# Fitting an antibody to a charged helix-turn-helix surface

How does a binder grip a surface where greasy side chains lie among charged ones? This site, on a helix-turn-helix protein from Bacillota, mixes leucine, valine and isoleucine with lysines, arginines and acidic residues, and a short loop offers exposed backbone. Covering nonpolar surface usually pays, but taking a polar group out of water costs energy unless it finds a new partner.

Target sequence: MIQERKVHENVELIRVAKGVTKKYIADKLGLSLQGYRHIGNGAVSLDVERLKIIADALGEDVKIFFKSELTDEVINRINNSIHNK

Starting antibody Fv: VH: EVQLQESGPSLVKPSQTLSLTCSVTGDSITSEAWSWIRKFPGNKLEYMGYIYDERVIFYHPSLKSRISITRDTSKNQHYLQLSSVTTEDTATYYCANEDGDYWGEGTLVTVSA VL: DIVLTQSPATLSVTPGDSVSLSCRASQSVSDNLHWYQQKSHESPRLLIKYASELQSGIPSRFSGSGSGTDFTLSINSVETEDFGMYFCQQLKDLPFTFGGGTKLEIK

Predicted complex (target, then binder):
């Protein structure tokens, strides 16, 4: 049984899967690199307005971050695209 | 504080599988992506791929049929396997963290008959 | 793949000179560009991250500038310890790529 992950964990999975830097996301949010790191690791709460900006920066529908199953489907799509050429 | 060390054989025969270990001390490998990079004779660097966890792994497209990057979180290690090697795979192999601020010392692997 | 072209291939200077090293990208990488130093028989050492951020522990004589496709690493008053290879790396798009390097050598 897949346990539901927190939103910030799903964000980090997609960011790394797409090879996007933490700095790129931090800039889109108007934050320092360390400011984003605290959001990514869950030390600072991720509000909905920031999540919308992150989703846009990552090129994904915001809804996928709320459901680990949807996040995993996106990861599978990314993996199939990269590995299949 | 954080230290990375590559280990494995320095000589591999053509058609064999090159296998290397990166041992990480001073931090947990579960906190970020970890990369393998190699430097060919002539100072050309190639980014080979990374692992974040078992779901999120990247392989350079030119290597994807021959490369495997895995990890063992209980040993705080990650591994590189490159199958069907040729002399063109002779290089110094490095492991590094996502941000590039920690690199291993590198290990020269020579592929020769 | 994003191609990074470093110039010059070799730069010969006397200690005390100030120098600039160029890295040009085949398409925009925004500020997703790192600079590394690599001396003989050593691993790469991160100098500048994200085009202009000086890495902790790196002397202030090193600085980086640029955005998009044109980047510069500057060394103000080169010291004897600075001789070696310099590489740029882009982290905008997978696969991440490195430039061909600039060798900084004593004149």

Binder residues carry the prefix H: for the heavy chain or L: for the light chain, and residues without a prefix belong to the target. Numbering is sequential along each chain. Every structure and every effect on binding here comes from computational prediction, not from measurement. Each variant is built on the running best and compared with it, beginning with the starting design.

## L:Tyr50Arg and L:Phe96Tyr

Could L:Tyr50Arg with L:Phe96Tyr weaken the interaction with the target?

Result: Yes, it is predicted to weaken it greatly. L:Tyr50, in CDR-L2, rests against Thr21 and Lys23. Arginine keeps Lys23, reaches Tyr24 and forms a salt bridge with Asp27, but leaves Thr21. In CDR-L3, L:Tyr96 stays against Gly19 and adds a hydrogen bond to its backbone. The new polar contacts may not repay the lost ring at L:50, although this pair cannot separate the mutations.

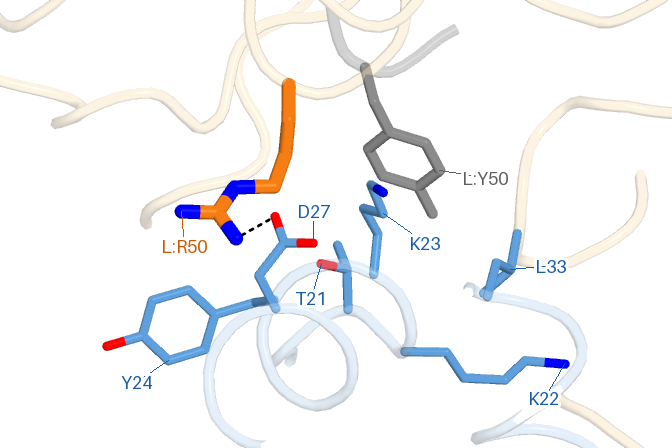
L:Tyr50Arg near Thr21, Lys23, Tyr24 and Asp27, with the old side chain gray, the new one orange and target residues blue. Throughout, dashed lines are the polar contacts of just the one model drawn; the description keeps to bonds found in a majority of the models.

## H:Asp99Trp

After H:Asp99Trp, does the binder attach to the target better than before?

Result: No, it is predicted to attach far less well. H:Asp99, in CDR-H3, forms salt bridges with Lys22 and Arg37. With tryptophan, no reliable binding arrangement emerges. A bulky, neutral ring is probably a poor substitute for an acid between these positive groups.

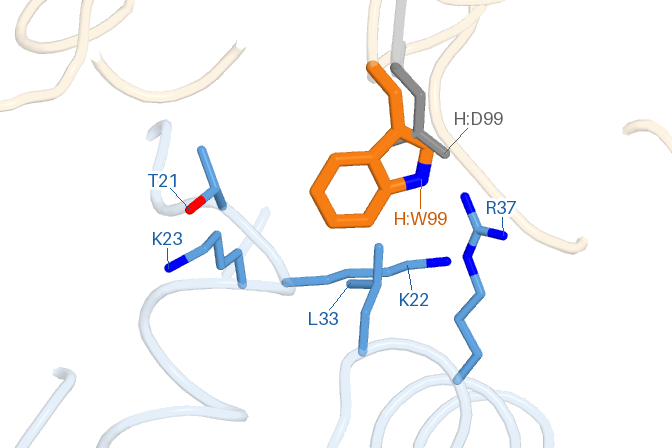
H:Asp99Trp with Lys22, Arg37 and neighboring target residues.

## H:Tyr59Arg

What's the likely effect of H:Tyr59Arg?

Result: Likely no real change in predicted binding. This CDR-H2 tyrosine has no lasting contact with the target, and arginine only grazes His83. The starting design remains the running best.

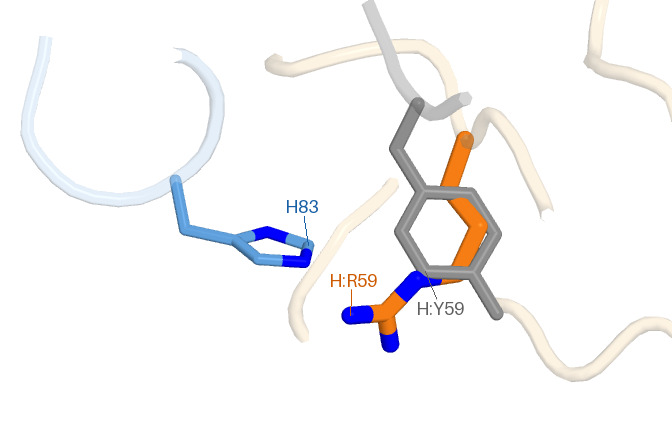
H:Tyr59Arg with the target's His83.

## H:Tyr52Ile

Does the H:Tyr52Ile variant hold on to the target more tightly?

Result: Seemingly not; its modelled grip loosens. H:Tyr52, in CDR-H2, lies against Leu13 and Val16 on a target helix. Isoleucine keeps these and adds Glu12, but the binder shifts. H:Phe58 leaves Ile82, H:Lys64 loses its hydrogen bond to the His83 backbone, and H:Glu98 comes near the like-charged Glu12. Despite a new salt bridge from H:Glu32 to Lys22, the branched side chain seems to seat the binder less well than the flat ring.

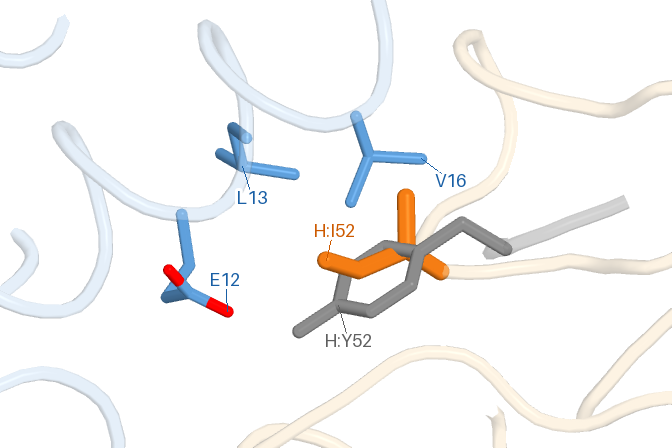
H:Tyr52Ile with Glu12, Leu13 and Val16.

## H:Val56Phe and L:Glu53Trp

Would you expect H:Val56Phe with L:Glu53Trp to help this binder engage the target?

Result: No, the pair is expected to hinder engagement severely. H:Val56, in CDR-H2, nestles among Val16, Ala17 and Ile75, while L:Glu53, in CDR-L2, forms a salt bridge with Lys23. The variant has no dependable modelled position on the target. Crowding at H:56, the lost charge at L:53, or both could be responsible.

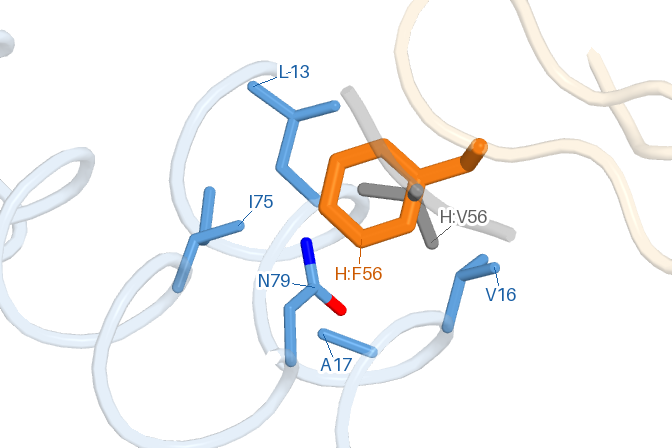
H:Val56Phe with Val16, Ala17, Ile75 and neighboring target residues.

## L:Tyr50Asn

Could L:Tyr50Asn weaken the interaction with the target?

Result: Yes, the prediction is a weaker interaction. Asparagine still touches Lys23 but gives up Thr21. A small polar amide probably cannot cover the threonine and the lysine's hydrocarbon stem together, as the ring does.

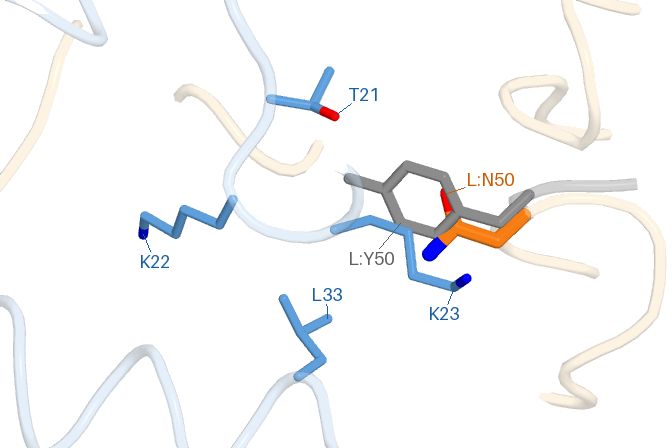
L:Tyr50Asn with Thr21, Lys22, Lys23 and Leu33.

## L:Tyr50Phe

Does L:Tyr50Phe make the binder attach better than before?

Result: No, predicted attachment is about as before. Phenylalanine lies against Thr21 and Lys23 just as tyrosine does, suggesting that the ring does the work and the hydroxyl adds little. The running best keeps tyrosine.

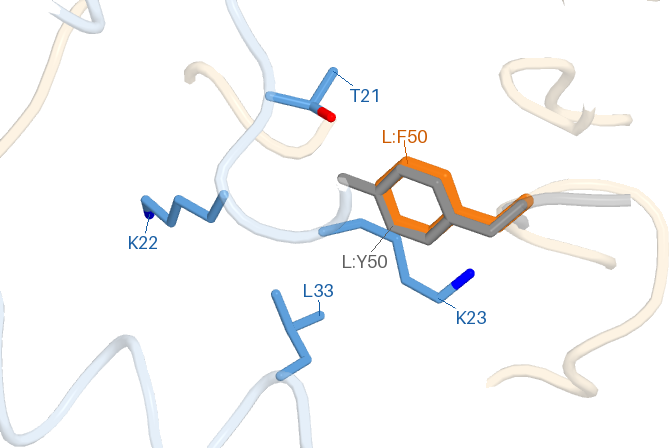
L:Tyr50Phe with Thr21, Lys22, Lys23 and Leu33.

## H:Asp53Ile and L:Leu94Ser

What's the likely effect of H:Asp53Ile with L:Leu94Ser?

Result: Likely a loss in predicted binding. H:53, in CDR-H2, stays marginal, brushing Leu13 as aspartate and Arg5 and Glu9 as isoleucine. In CDR-L3, L:Leu94 covers Gly19, whereas serine makes no stable contact. Uncovering the loop may explain the loss, which comes despite a new salt bridge from H:Asp101 to Arg37, but neither mutation is tested alone.

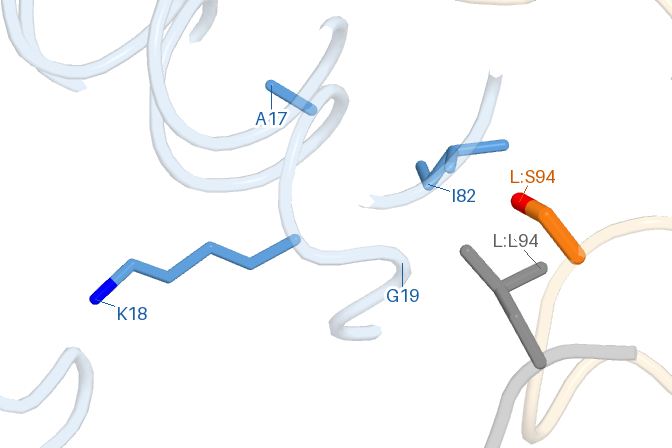
L:Leu94Ser with Ala17, Lys18, Gly19 and Ile82.

## H:Asp99Glu

Does the H:Asp99Glu variant hold on to the target more tightly?

Result: Seemingly yes, by prediction, and it becomes the running best. Glutamate keeps the negative charge and the salt bridge with Arg37. The bridge with Lys22 is missing from this model, though present in later ones that carry the mutation. The extra methylene may let the acid sit more comfortably, but the contacts alone do not explain the gain.

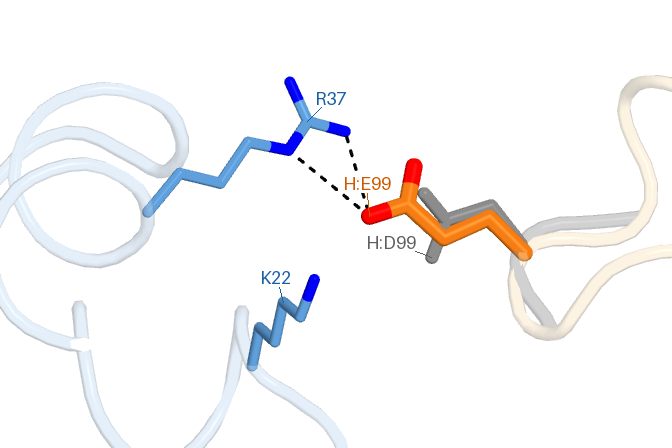
H:Asp99Glu with Lys22 and Arg37.

## L:Asn32Gln

Would you expect L:Asn32Gln to help this binder engage the target?

Result: Yes, it is expected to help. L:Asn32, in CDR-L1, hydrogen-bonds to Thr21. Glutamine preserves that bond and also presses against the threonine, while L:Leu91 gains contact with it too. The longer amide appears to improve the fit around the loop. This mutation joins H:Asp99Glu in the running best.

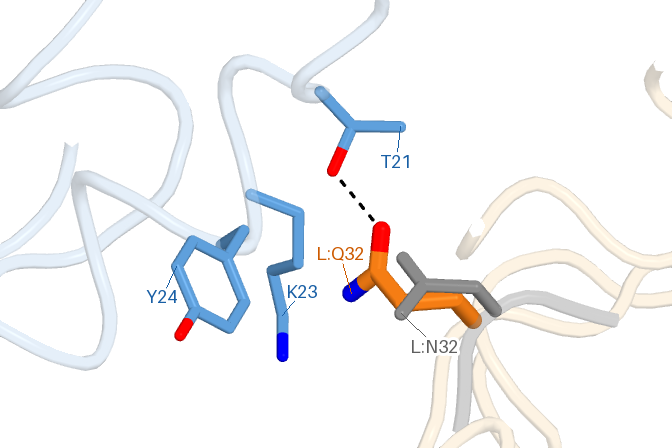
L:Asn32Gln with Thr21, Lys23 and Tyr24.

## L:Ser52Asn

Could L:Ser52Asn weaken the interaction with the target?

Result: Unlikely; the modelled interaction stays similar. Although this position lies in CDR-L2, neither serine nor asparagine keeps in touch with the target. The mutation is not kept.

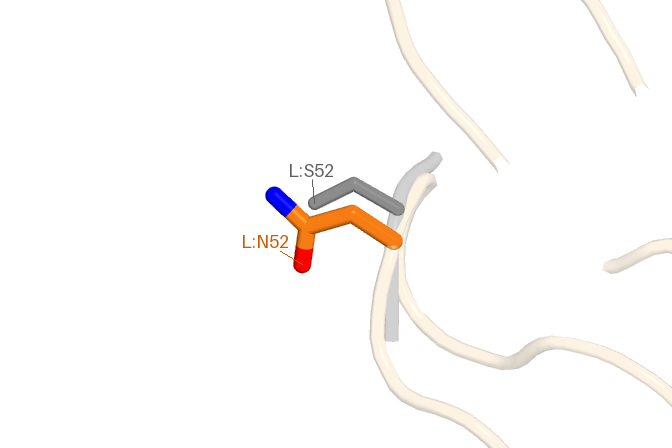
L:Ser52Asn, with no target residue near enough to draw.

## L:Ser30Gly

After L:Ser30Gly, does the binder attach better than before?

Result: No, it is predicted to attach about as before. This CDR-L1 serine has no persistent target contact, and neither does glycine, so there is little to lose or gain. Serine stays.

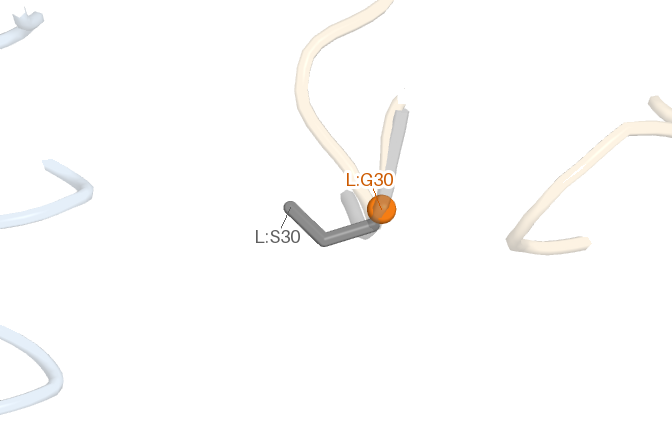
L:Ser30Gly, with no target residue near enough to draw.

## H:Trp34Arg and L:Leu94Arg

What's the likely effect of H:Trp34Arg with L:Leu94Arg?

Result: Likely a gain in predicted binding, and both mutations enter the running best. Where leucine touches only Gly19, L:Arg94 lies along Lys18 and Gly19 and hydrogen-bonds to the Ala17 backbone. Its long stem can cover the loop while its tip donates to a carbonyl at the helix end. Elsewhere, H:Tyr52 gains Glu12 and H:Phe58 loses Ile82. H:34, in CDR-H1, makes no steady target contact before or after. That makes L:Arg94 the more plausible source of the gain, though an indirect effect of H:Arg34 remains possible.

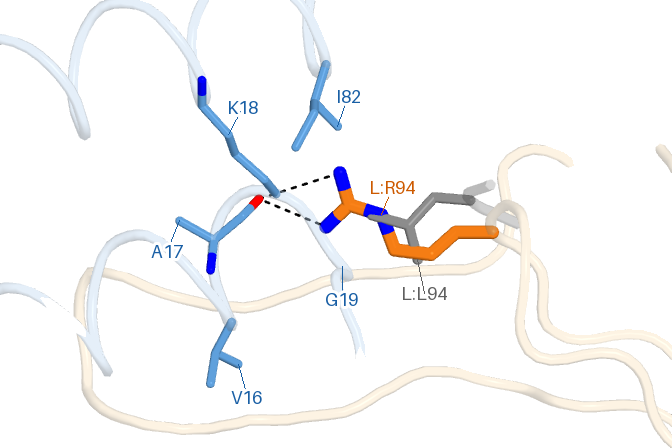
L:Leu94Arg with Val16, Ala17, Lys18, Gly19 and Ile82.

## H:Glu98Gln and L:Lys49Phe

Does the variant with H:Glu98Gln and L:Lys49Phe hold on more tightly?

Result: Seemingly not; its predicted grip loosens. H:Glu98, in CDR-H3, forms a salt bridge with Arg15, whereas neutral glutamine only skims Arg15, Val20 and Thr21. Replacing the framework residue L:Lys49 removes a positive charge near Arg37 and adds packing against Lys23 and Leu33. However, H:Glu99 loses its bridges with Lys22 and Arg37, and L:Asp31 its bridge with Lys23. H:Glu32 picks up Arg37, but the disturbed charge network probably outweighs the gains. Either mutation could cause it.

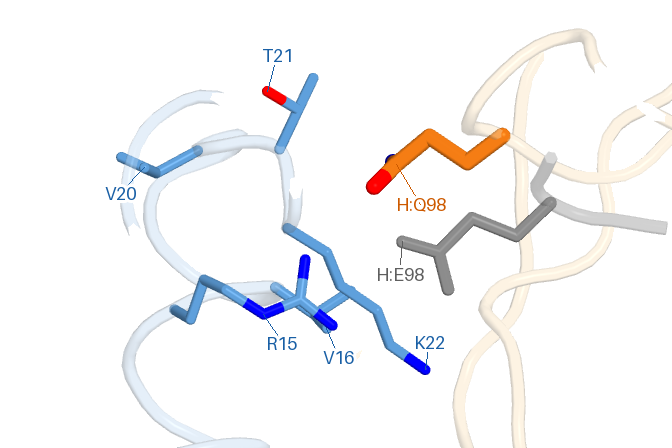
H:Glu98Gln with Arg15, Val20, Thr21 and neighboring target residues.

## H:Tyr50Asn

Would you expect H:Tyr50Asn to help this binder engage the target?

Result: No, modelled engagement seems unaffected. H:Tyr50, in CDR-H2, leans on Val16 and hydrogen-bonds to its backbone. Asparagine does neither, but L:Arg94 now bonds to that backbone, which may compensate. The running best retains tyrosine.

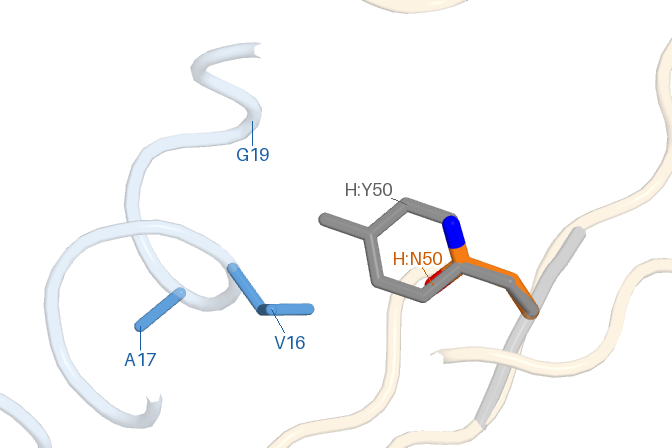
H:Tyr50Asn with Val16, Ala17 and Gly19.

## L:Phe96Leu

Could L:Phe96Leu weaken the interaction with the target?

Result: Unlikely; it is predicted to stay similar. Leucine gives up the phenylalanine's contact with Gly19 at no evident cost, perhaps because L:Arg94 also covers that part of the loop. The mutation is not carried forward.

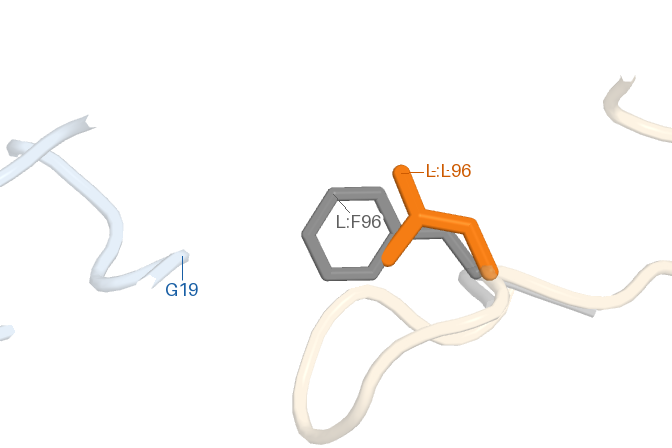
L:Phe96Leu with the target's Gly19.

## L:Phe96Trp

Does L:Phe96Trp make the binder attach better than before?

Result: No, computed attachment is about the same. Tryptophan sits against Gly19 as phenylalanine does, and its larger ring finds no new partner. The position appears tolerant of size, and phenylalanine stays.

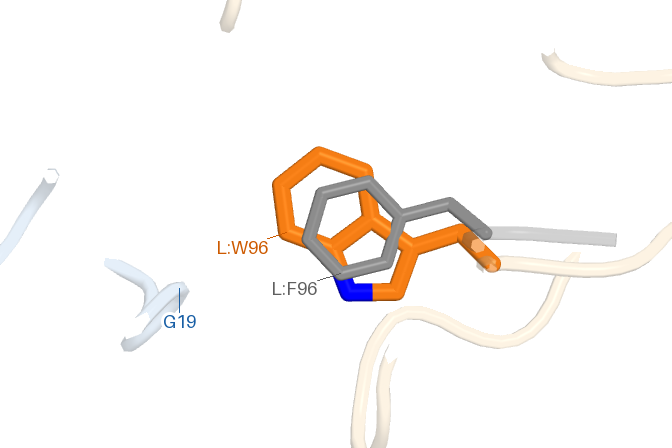
L:Phe96Trp with the target's Gly19.

## H:Ala33Val and L:Tyr50Thr

What's the likely effect of H:Ala33Val with L:Tyr50Thr?

Result: Likely a large loss in predicted binding. In CDR-H1, valine makes real contact with Val16, which alanine hardly reaches. L:Thr50 keeps Lys23 but loses Thr21. Contacts also rearrange further away: H:Arg55 stops packing against Asp72, H:Val56 leaves Ile75, and H:Glu99 trades its Lys22 salt bridge for a backbone hydrogen bond. The loss fits the other variants lacking a ring at L:50, though H:Val33 may contribute.

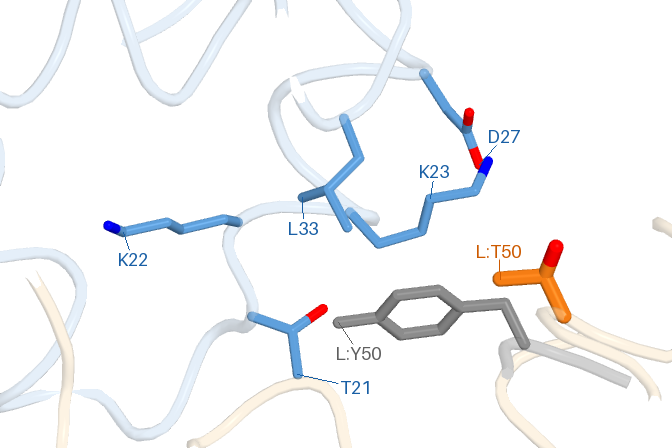
L:Tyr50Thr with Thr21, Lys23 and neighboring target residues.

## The overall best design

The best design carries H:Trp34Arg, H:Asp99Glu, L:Asn32Gln and L:Leu94Arg. It is predicted to bind far better than the starting design, and its interface is modelled with confidence.

Final sequence: VH: EVQLQESGPSLVKPSQTLSLTCSVTGDSITSEARSWIRKFPGNKLEYMGYIYDERVIFYHPSLKSRISITRDTSKNQHYLQLSSVTTEDTATYYCANEEGDYWGEGTLVTVSA VL: DIVLTQSPATLSVTPGDSVSLSCRASQSVSDQLHWYQQKSHESPRLLIKYASELQSGIPSRFSGSGSGTDFTLSINSVETEDFGMYFCQQLKDRPFTFGGGTKLEIK

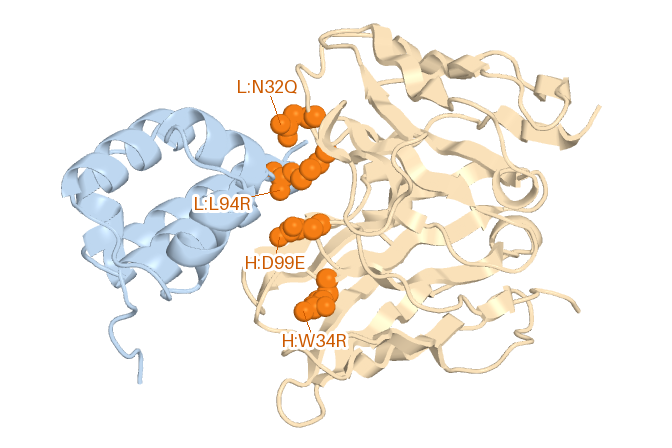
The final complex, with the target pale blue, the binder pale orange and side chains that differ from the start as orange spheres.

## What does this target want from a binder?

The predictions favor acids facing the target's basic residues: H:Glu99 at Lys22 and Arg37, H:Glu98 at Arg15, and L:Asp31 and L:Glu53 at Lys23. The evidence is most direct at H:99, where glutamate is preferred to aspartate and tryptophan fares very poorly.

Around the Gly19 to Thr21 loop, they favor an aromatic ring at L:50 and long side chains that both pack and hydrogen-bond, namely L:Gln32 and probably L:Arg94. On the nonpolar helical patch, they favor tyrosine over isoleucine at H:52, with compact H:Val56 among Val16, Ala17 and Ile75. H:Arg55 and H:Lys64 complete the modelled interface, bonding to target residues from Asp72 to His83, though neither is varied.

The changes to avoid are removing the ring at L:50, replacing the interface acids with neutral residues and, less certainly, adding bulk at H:56 or shrinking L:94. The substitutions at H:59, L:30 and L:52 make little predicted difference, as do leucine or tryptophan at L:96 and asparagine at H:50 with L:Arg94 present. A new contact is no guarantee of a predicted gain, so each mutation needs judging by what it does to the rest of the interface.